Mutation notes on a minibinder against the protease Prp

The target is the ribosomal-processing cysteine protease Prp from Paenibacillus.

Target sequence: MDNRINITDPFFQDYDQQKDIERQRAILDEEVRDPFIITFYFNAQDHDSIYGFIAKGTTGFTQYGYDIIAAGVSSLSINTINSIKQFTEDAAEIETKKNFAKCIIKGRVSKEAIILFKSLRLGMYAIQSTYGEKFITIEEVKLGKSKKIFGWLG

Starting binder sequence: QDPLEHLRVAETIGSGEDPETAEVLRRAIEFVERNGNDEEVAQILLDAIFSDNEEEGARTVRRVLS

The structures and the binding changes described here all come from a computational model; none of them has been measured.

The first variant carries two mutations, T12Q and E17Y. T12 is on the binder's helix 1, where it hydrogen-bonds to the target's E93 and packs against E93, I104 and K106. E17 is in the loop after that helix and rests on the target's G107. The change to the binder is T12Q plus E17Y, and the predicted outcome for binding is a large decline. The best design so far is still the starting one. The model finds no reliable placement for this variant, so there are no new contacts to read. Both new side chains are bulkier than the old ones, which may crowd this edge, but the pair doesn't show which one does the harm.

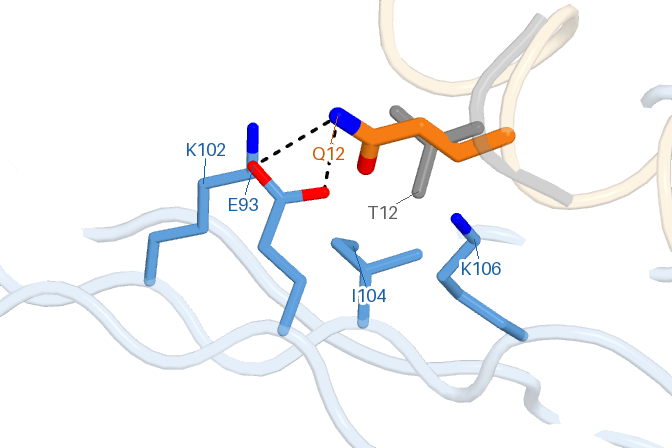
Close-up of T12Q, with the old side chain in gray, the new one in orange and the target's E93, K102, I104 and K106 in blue. Here and below, any dashes link polar atoms that lie close in one sampled model; only those that persist from model to model count as bonds in the text.

Next is A10G, also on helix 1. A10 is a small residue whose methyl group packs against the target's L143. A10G is likely, relative to the best design so far, to be strongly detrimental to binding the target, so A10 stays. Again the model doesn't settle on a dependable pose. Glycine has no side chain to offer L143, and it also makes a helix more flexible, so either effect could plausibly contribute.

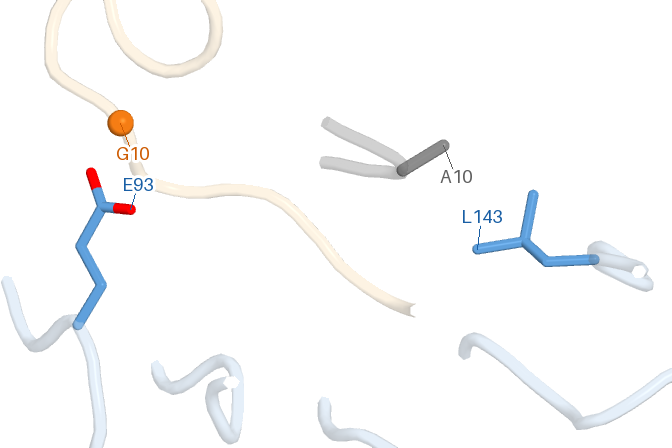
Close-up of A10G, with the variant laid onto the earlier design's pose and the target's E93 and L143 drawn.

E54K swaps a negative charge for a positive one on helix 4. E54 hydrogen-bonds to the target's S146 and packs against S146 and I149. The model suggests that E54K leaves affinity for the target about where it was, and the best design so far is unchanged. K54 makes only slight contact with the target's S146 and K147. A lysine beside a lysine isn't an obvious match, yet the predicted cost is negligible, so this position probably contributes little in either form.

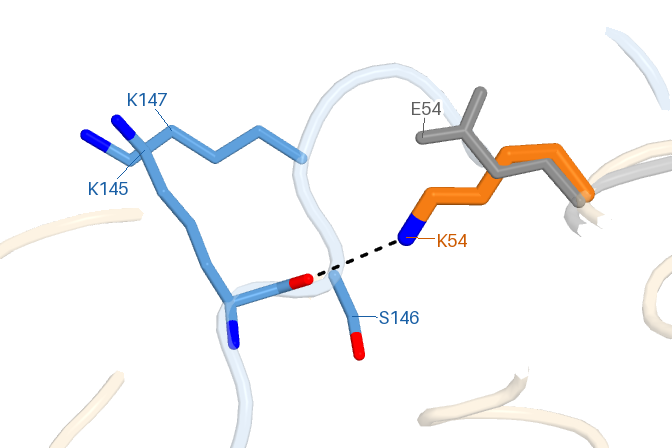
Close-up of E54K, with the old binder laid onto the new pose and the target's K145, S146 and K147 drawn.

The next variant combines I13L and V24M. I13, on helix 1, packs against the target's Y51 and I104, and its backbone hydrogen-bonds with the backbone of G107. V24, on helix 2, packs against the target's L153. With I13L and V24M together, the predicted hold of the binder on the target loosens, and neither mutation is kept. There is no trustworthy pose to compare. All four side chains are hydrophobic, so any problem is more likely one of shape than of polarity, but this variant can't say at which position.

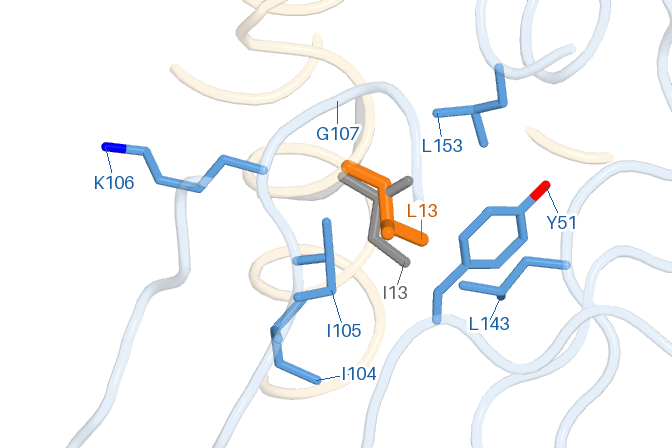
Close-up of I13L, with the target's Y51, I104, I105, K106, G107, L143 and L153 drawn.

F31V and E39Q come together. F31 is on helix 2 and E39 on helix 3, and neither has a steady contact with the target. The change to the binder is F31V plus E39Q, and the predicted outcome for binding is an improvement. Both mutations carry forward into the best design so far. V31 and Q39 don't touch the target steadily either, so the contacts don't explain the gain, and nothing here separates one mutation from the other.

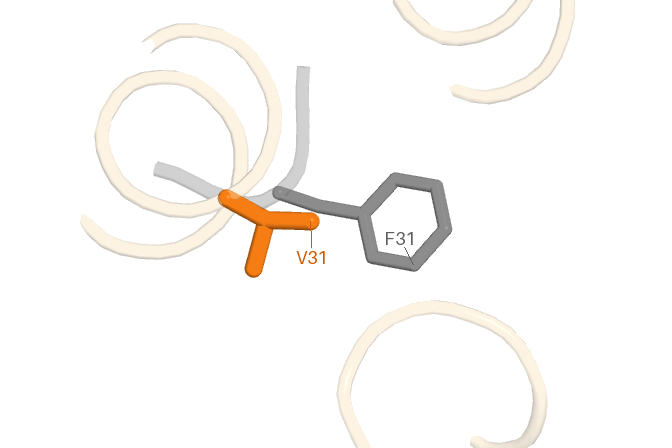
Close-up of F31V, where no target residue is close enough to be drawn.

I13L now gets a test by itself. I13 still packs against the target's Y51 and I104 and keeps its backbone hydrogen bond with G107. I13L is likely, relative to the best design so far, to be detrimental to binding the target, and I13 stays. L13 keeps the backbone hydrogen bond and the contact with Y51 but loses I104. Leucine is as greasy as isoleucine but branches differently, so the likely issue is fit.

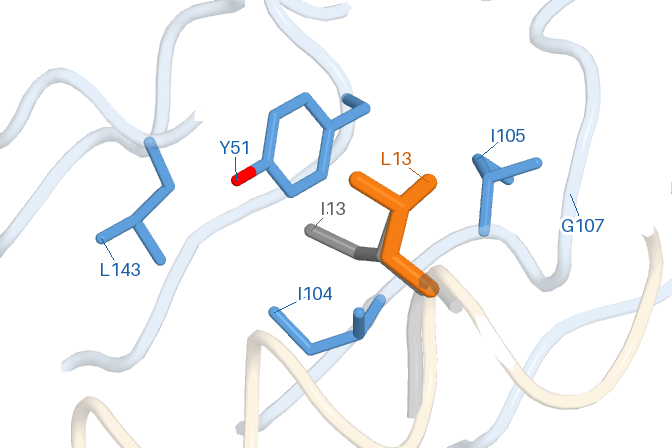
Close-up of I13L on its own, with the target's Y51, I104, I105, G107 and L143 drawn.

S51T and A58G are made together. S51 is in the loop before helix 4 and has no steady contact with the target, while A58, on helix 4, packs against the target's W152. The model suggests that S51T plus A58G leaves affinity for the target much lower than before, so both positions keep their old residues. The variant has no pose worth interpreting. Losing the alanine methyl that meets W152 is a reasonable suspect, but S51T came along with it and can't be ruled out.

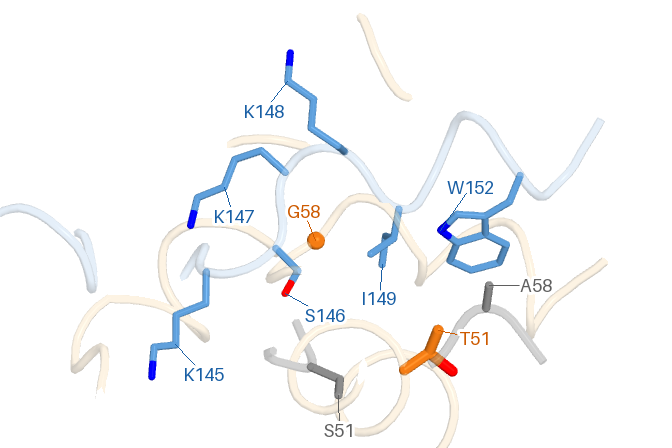
Close-up of A58G and S51T, with the variant laid onto the earlier design's pose and the target's K145, S146, K147, K148, I149 and W152 drawn.

I13V and S15R both sit on helix 1. I13 has the contacts already described, with Y51, I104 and G107, and S15 only grazes the target's K106. With I13V and S15R, the predicted hold of the binder on the target loosens, and the best design so far stays as it is. The binder shifts in its pose. V13 packs against the target's Y51 and F150, without I104 or the hydrogen bond to G107. R15 gains a salt bridge with E93, and F50 picks up I149, but V24 lets go of L153. The smaller valine may fill the space near I104 less well, and the new salt bridge evidently doesn't make up for the losses.

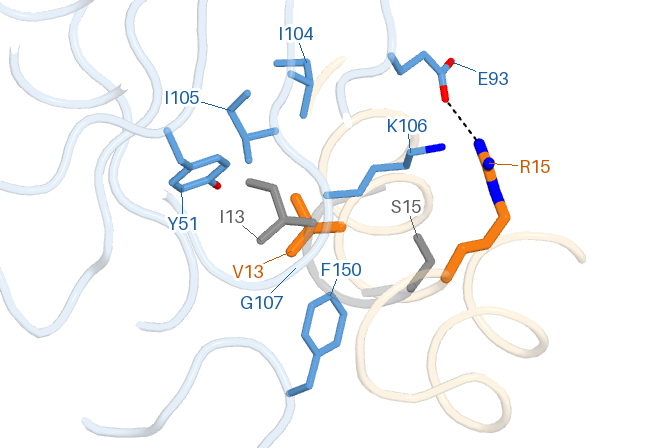
Close-up of I13V and S15R, with the target's Y51, E93, I104, I105, K106, G107 and F150 drawn.

E17N returns to the loop after helix 1, where E17 rests on the target's G107. The change to the binder is E17N, and the predicted outcome for binding is a decline, so E17 remains. This happens even though N17 still packs against G107 and its side chain adds hydrogen bonds to the backbone of G107 and R108. One plausible reason is charge: asparagine is neutral, and this stretch of the target includes the basic residues K106 and R108.

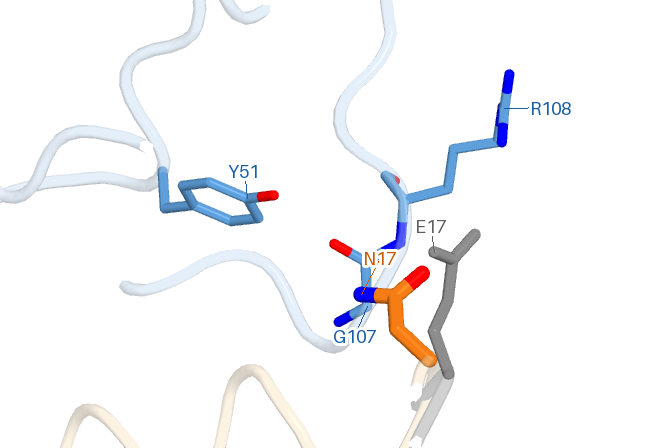
Close-up of E17N, with the target's Y51, G107 and R108 drawn.

E17D is tried at the same position, starting from the same E17 and its contact with G107. E17D is likely, relative to the best design so far, to be beneficial for binding the target, and D17 carries forward. D17 packs against G107 just as E17 did, so the listed contacts don't show where the gain comes from. Aspartate does keep the negative charge that asparagine lacks, on a shorter side chain, which may suit this spot.

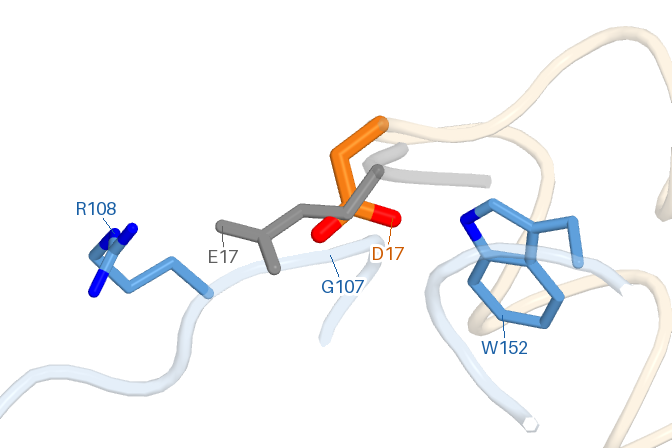
Close-up of E17D, with the target's G107, R108 and W152 drawn.

Q1S and T21L are introduced together. Q1, at the start of the chain, only brushes the target's E139 and V141, and T21, on helix 2, has no steady contact in the best design so far. The model suggests that Q1S plus T21L leaves affinity for the target higher than before, and both mutations carry forward. S1 still brushes E139, and L21 lightly touches I149. Elsewhere, A10 packs against L143, V24 packs against I149, and the backbone of I49 hydrogen-bonds to K147. A greasy leucine near I149 is a sensible match, but the credit can't be divided between the two mutations.

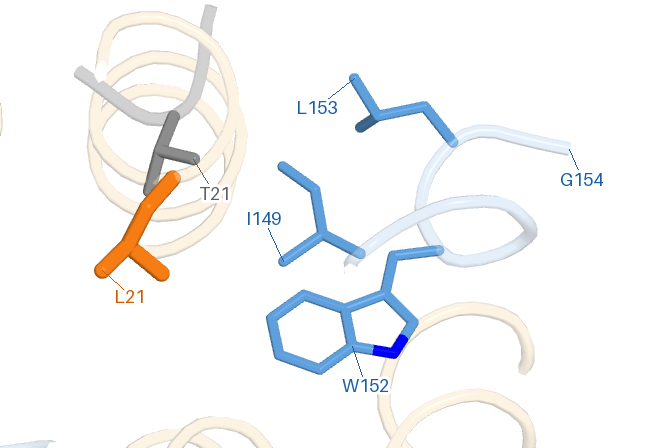
Close-up of T21L, with the target's I149, W152, L153 and G154 drawn.

I49A trims a side chain on helix 3. I49 packs against the target's W152, and its backbone hydrogen-bonds to K147. With I49A, the predicted hold of the binder on the target loosens, and I49 stays. A49 only skims G144 and K145. The hydrogen bonds to K147 from the backbones of I49 and S51 are gone, as are the contacts of E20 and V24 with I149. Alanine is probably too small to reach W152 as isoleucine does.

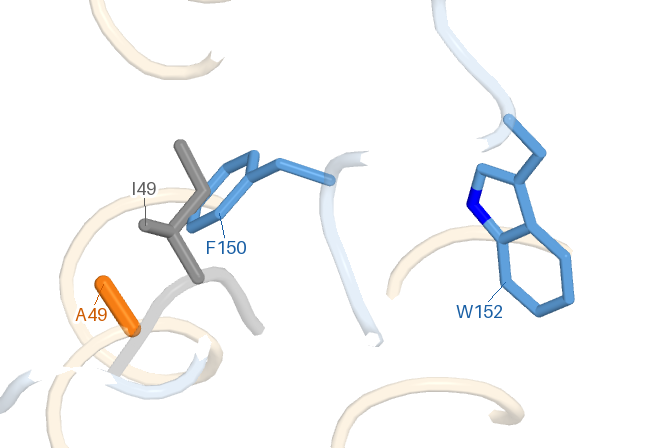
Close-up of I49A, with the target's F150 and W152 drawn.

S1A and E5A are paired. S1 brushes the target's E139, while E5, on helix 1, packs against I54 and forms a salt bridge with K56. The change to the binder is S1A plus E5A, and the predicted outcome for binding is a large decline, so neither is kept. A1 still brushes E139, but A5 has only a faint contact with Y41. E20 and V24 also lose I149, and I49 loses its hydrogen bond to K147. Removing the charge that pairs with K56 is the likeliest cause, though S1A isn't tested separately.

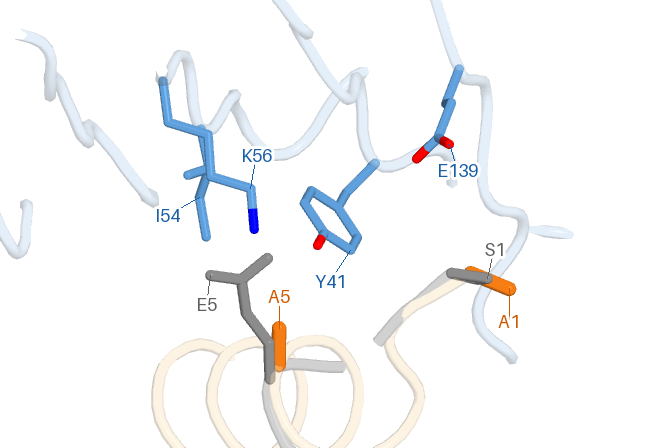
Close-up of E5A and S1A, with the target's Y41, I54, K56 and E139 drawn.

D2S and T12I come next. D2, near the start of the chain, barely meets the target's K56, and T12 hydrogen-bonds to E93 and packs against E93, I104 and K106. D2S plus T12I is likely, relative to the best design so far, to be beneficial for binding the target, and both carry forward. S2 has no steady contact. I12 gives up the hydrogen bond but still packs against E93 and I104. S1 now packs against T39 and hydrogen-bonds to E139, and E5 gains a hydrogen bond to Y41. In exchange, H6 loses its hydrogen bond to Y41, V9 loses I54 and A10 loses L143. A hydrophobic side chain suits I104, but the two mutations aren't separated.

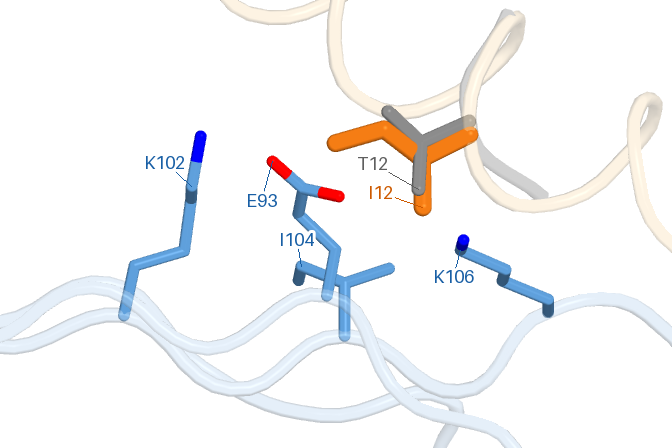
Close-up of T12I, with the target's E93, K102, I104 and K106 drawn.

E5R and E55D follow. E5 now hydrogen-bonds to the target's Y41, packs against Y41 and I54, and forms a salt bridge with K56. E55, on helix 4, has no steady contact. The model suggests that E5R plus E55D leaves affinity for the target much lower than before, and E5 and E55 both stay. R5 hydrogen-bonds to T39 and Y41, packs against I54 and forms a salt bridge with E139, while S1 loses T39. D55 touches nothing steadily. Swapping the charge at position 5 gives up the pairing with K56, which probably outweighs the new one with E139.

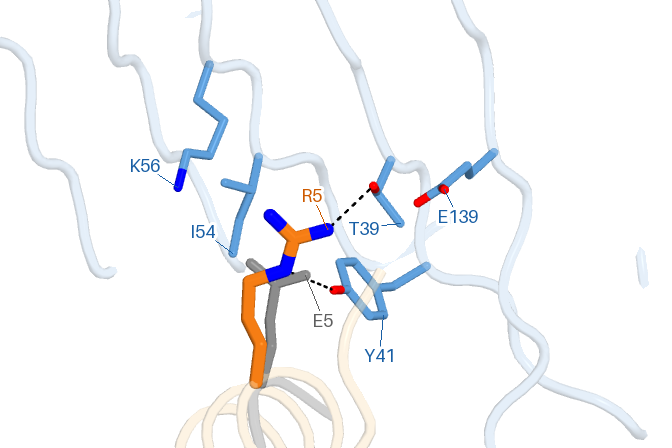
Close-up of E5R in the variant that also carries E55D, with the target's T39, Y41, I54, K56 and E139 drawn.

E5R is then made alone, replacing the same E5 and its contacts with Y41, I54 and K56. With E5R, the predicted hold of the binder on the target loosens by a large margin, and E5 stays. R5 again reaches T39, Y41, I54 and E139, but its positive charge now sits close to that of K56. S1 loses its contact with T39 and its hydrogen bonds to E139. H6 regains Y41, V9 regains I54 and I49 packs against W152, yet the prediction is still poor. Like charges at K56 are the likely reason, and E5R is enough to cause the drop without E55D.

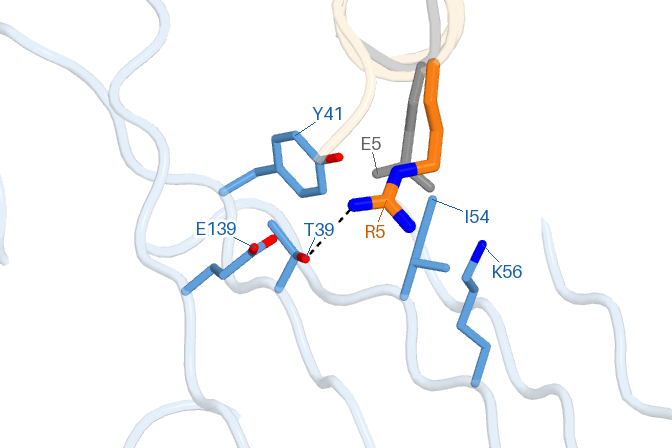
Close-up of E5R on its own, with the target's T39, Y41, I54, K56 and E139 drawn.

The best design overall is the one that gained D2S and T12I, on top of F31V, E39Q, E17D, Q1S and T21L. It is predicted to bind far better than the starting design.

Final binder sequence: SSPLEHLRVAEIIGSGDDPELAEVLRRAIEVVERNGNDQEVAQILLDAIFSDNEEEGARTVRRVLS

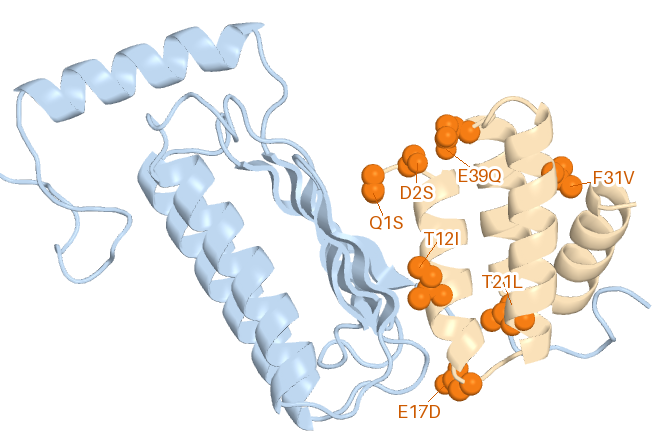
The whole final complex, with the target in pale blue, the binder in pale orange and the side chains that differ from the start shown as orange spheres.

So what does this target want from a binder? The predictions favor a helix 1 that is acidic at one end and hydrophobic along its middle. Position 5 should be glutamate, facing the target's K56 and Y41; arginine there is clearly unfavorable, and alanine looks poor too, though it was only tried alongside S1A. Position 13 should be isoleucine, packing against Y51 and I104, since leucine alone is worse and valine is worse in company with S15R. Position 12 seems to accept isoleucine against I104, and position 10 needs at least alanine rather than glycine. In the loop that follows, a short acidic residue at position 17 is favored beside G107, and extra hydrogen bonds from asparagine don't replace it.

On the other side, the target's W152 and its neighbors call for hydrophobic side chains. Isoleucine at position 49 is worth keeping, and A58 probably is as well, though A58G was never tested alone. Leucine at 21 and serine at 1 arrived together, so their shares are unknown. Position 54 tolerates either charge. The things to avoid are a positive charge next to K56, trimming side chains that pack against the target, and assuming that a new hydrogen bond or salt bridge will pay for a lost fit. Finally, F31V and E39Q are a reminder that a predicted gain can come from residues that never touch the target, for reasons the contacts don't reveal.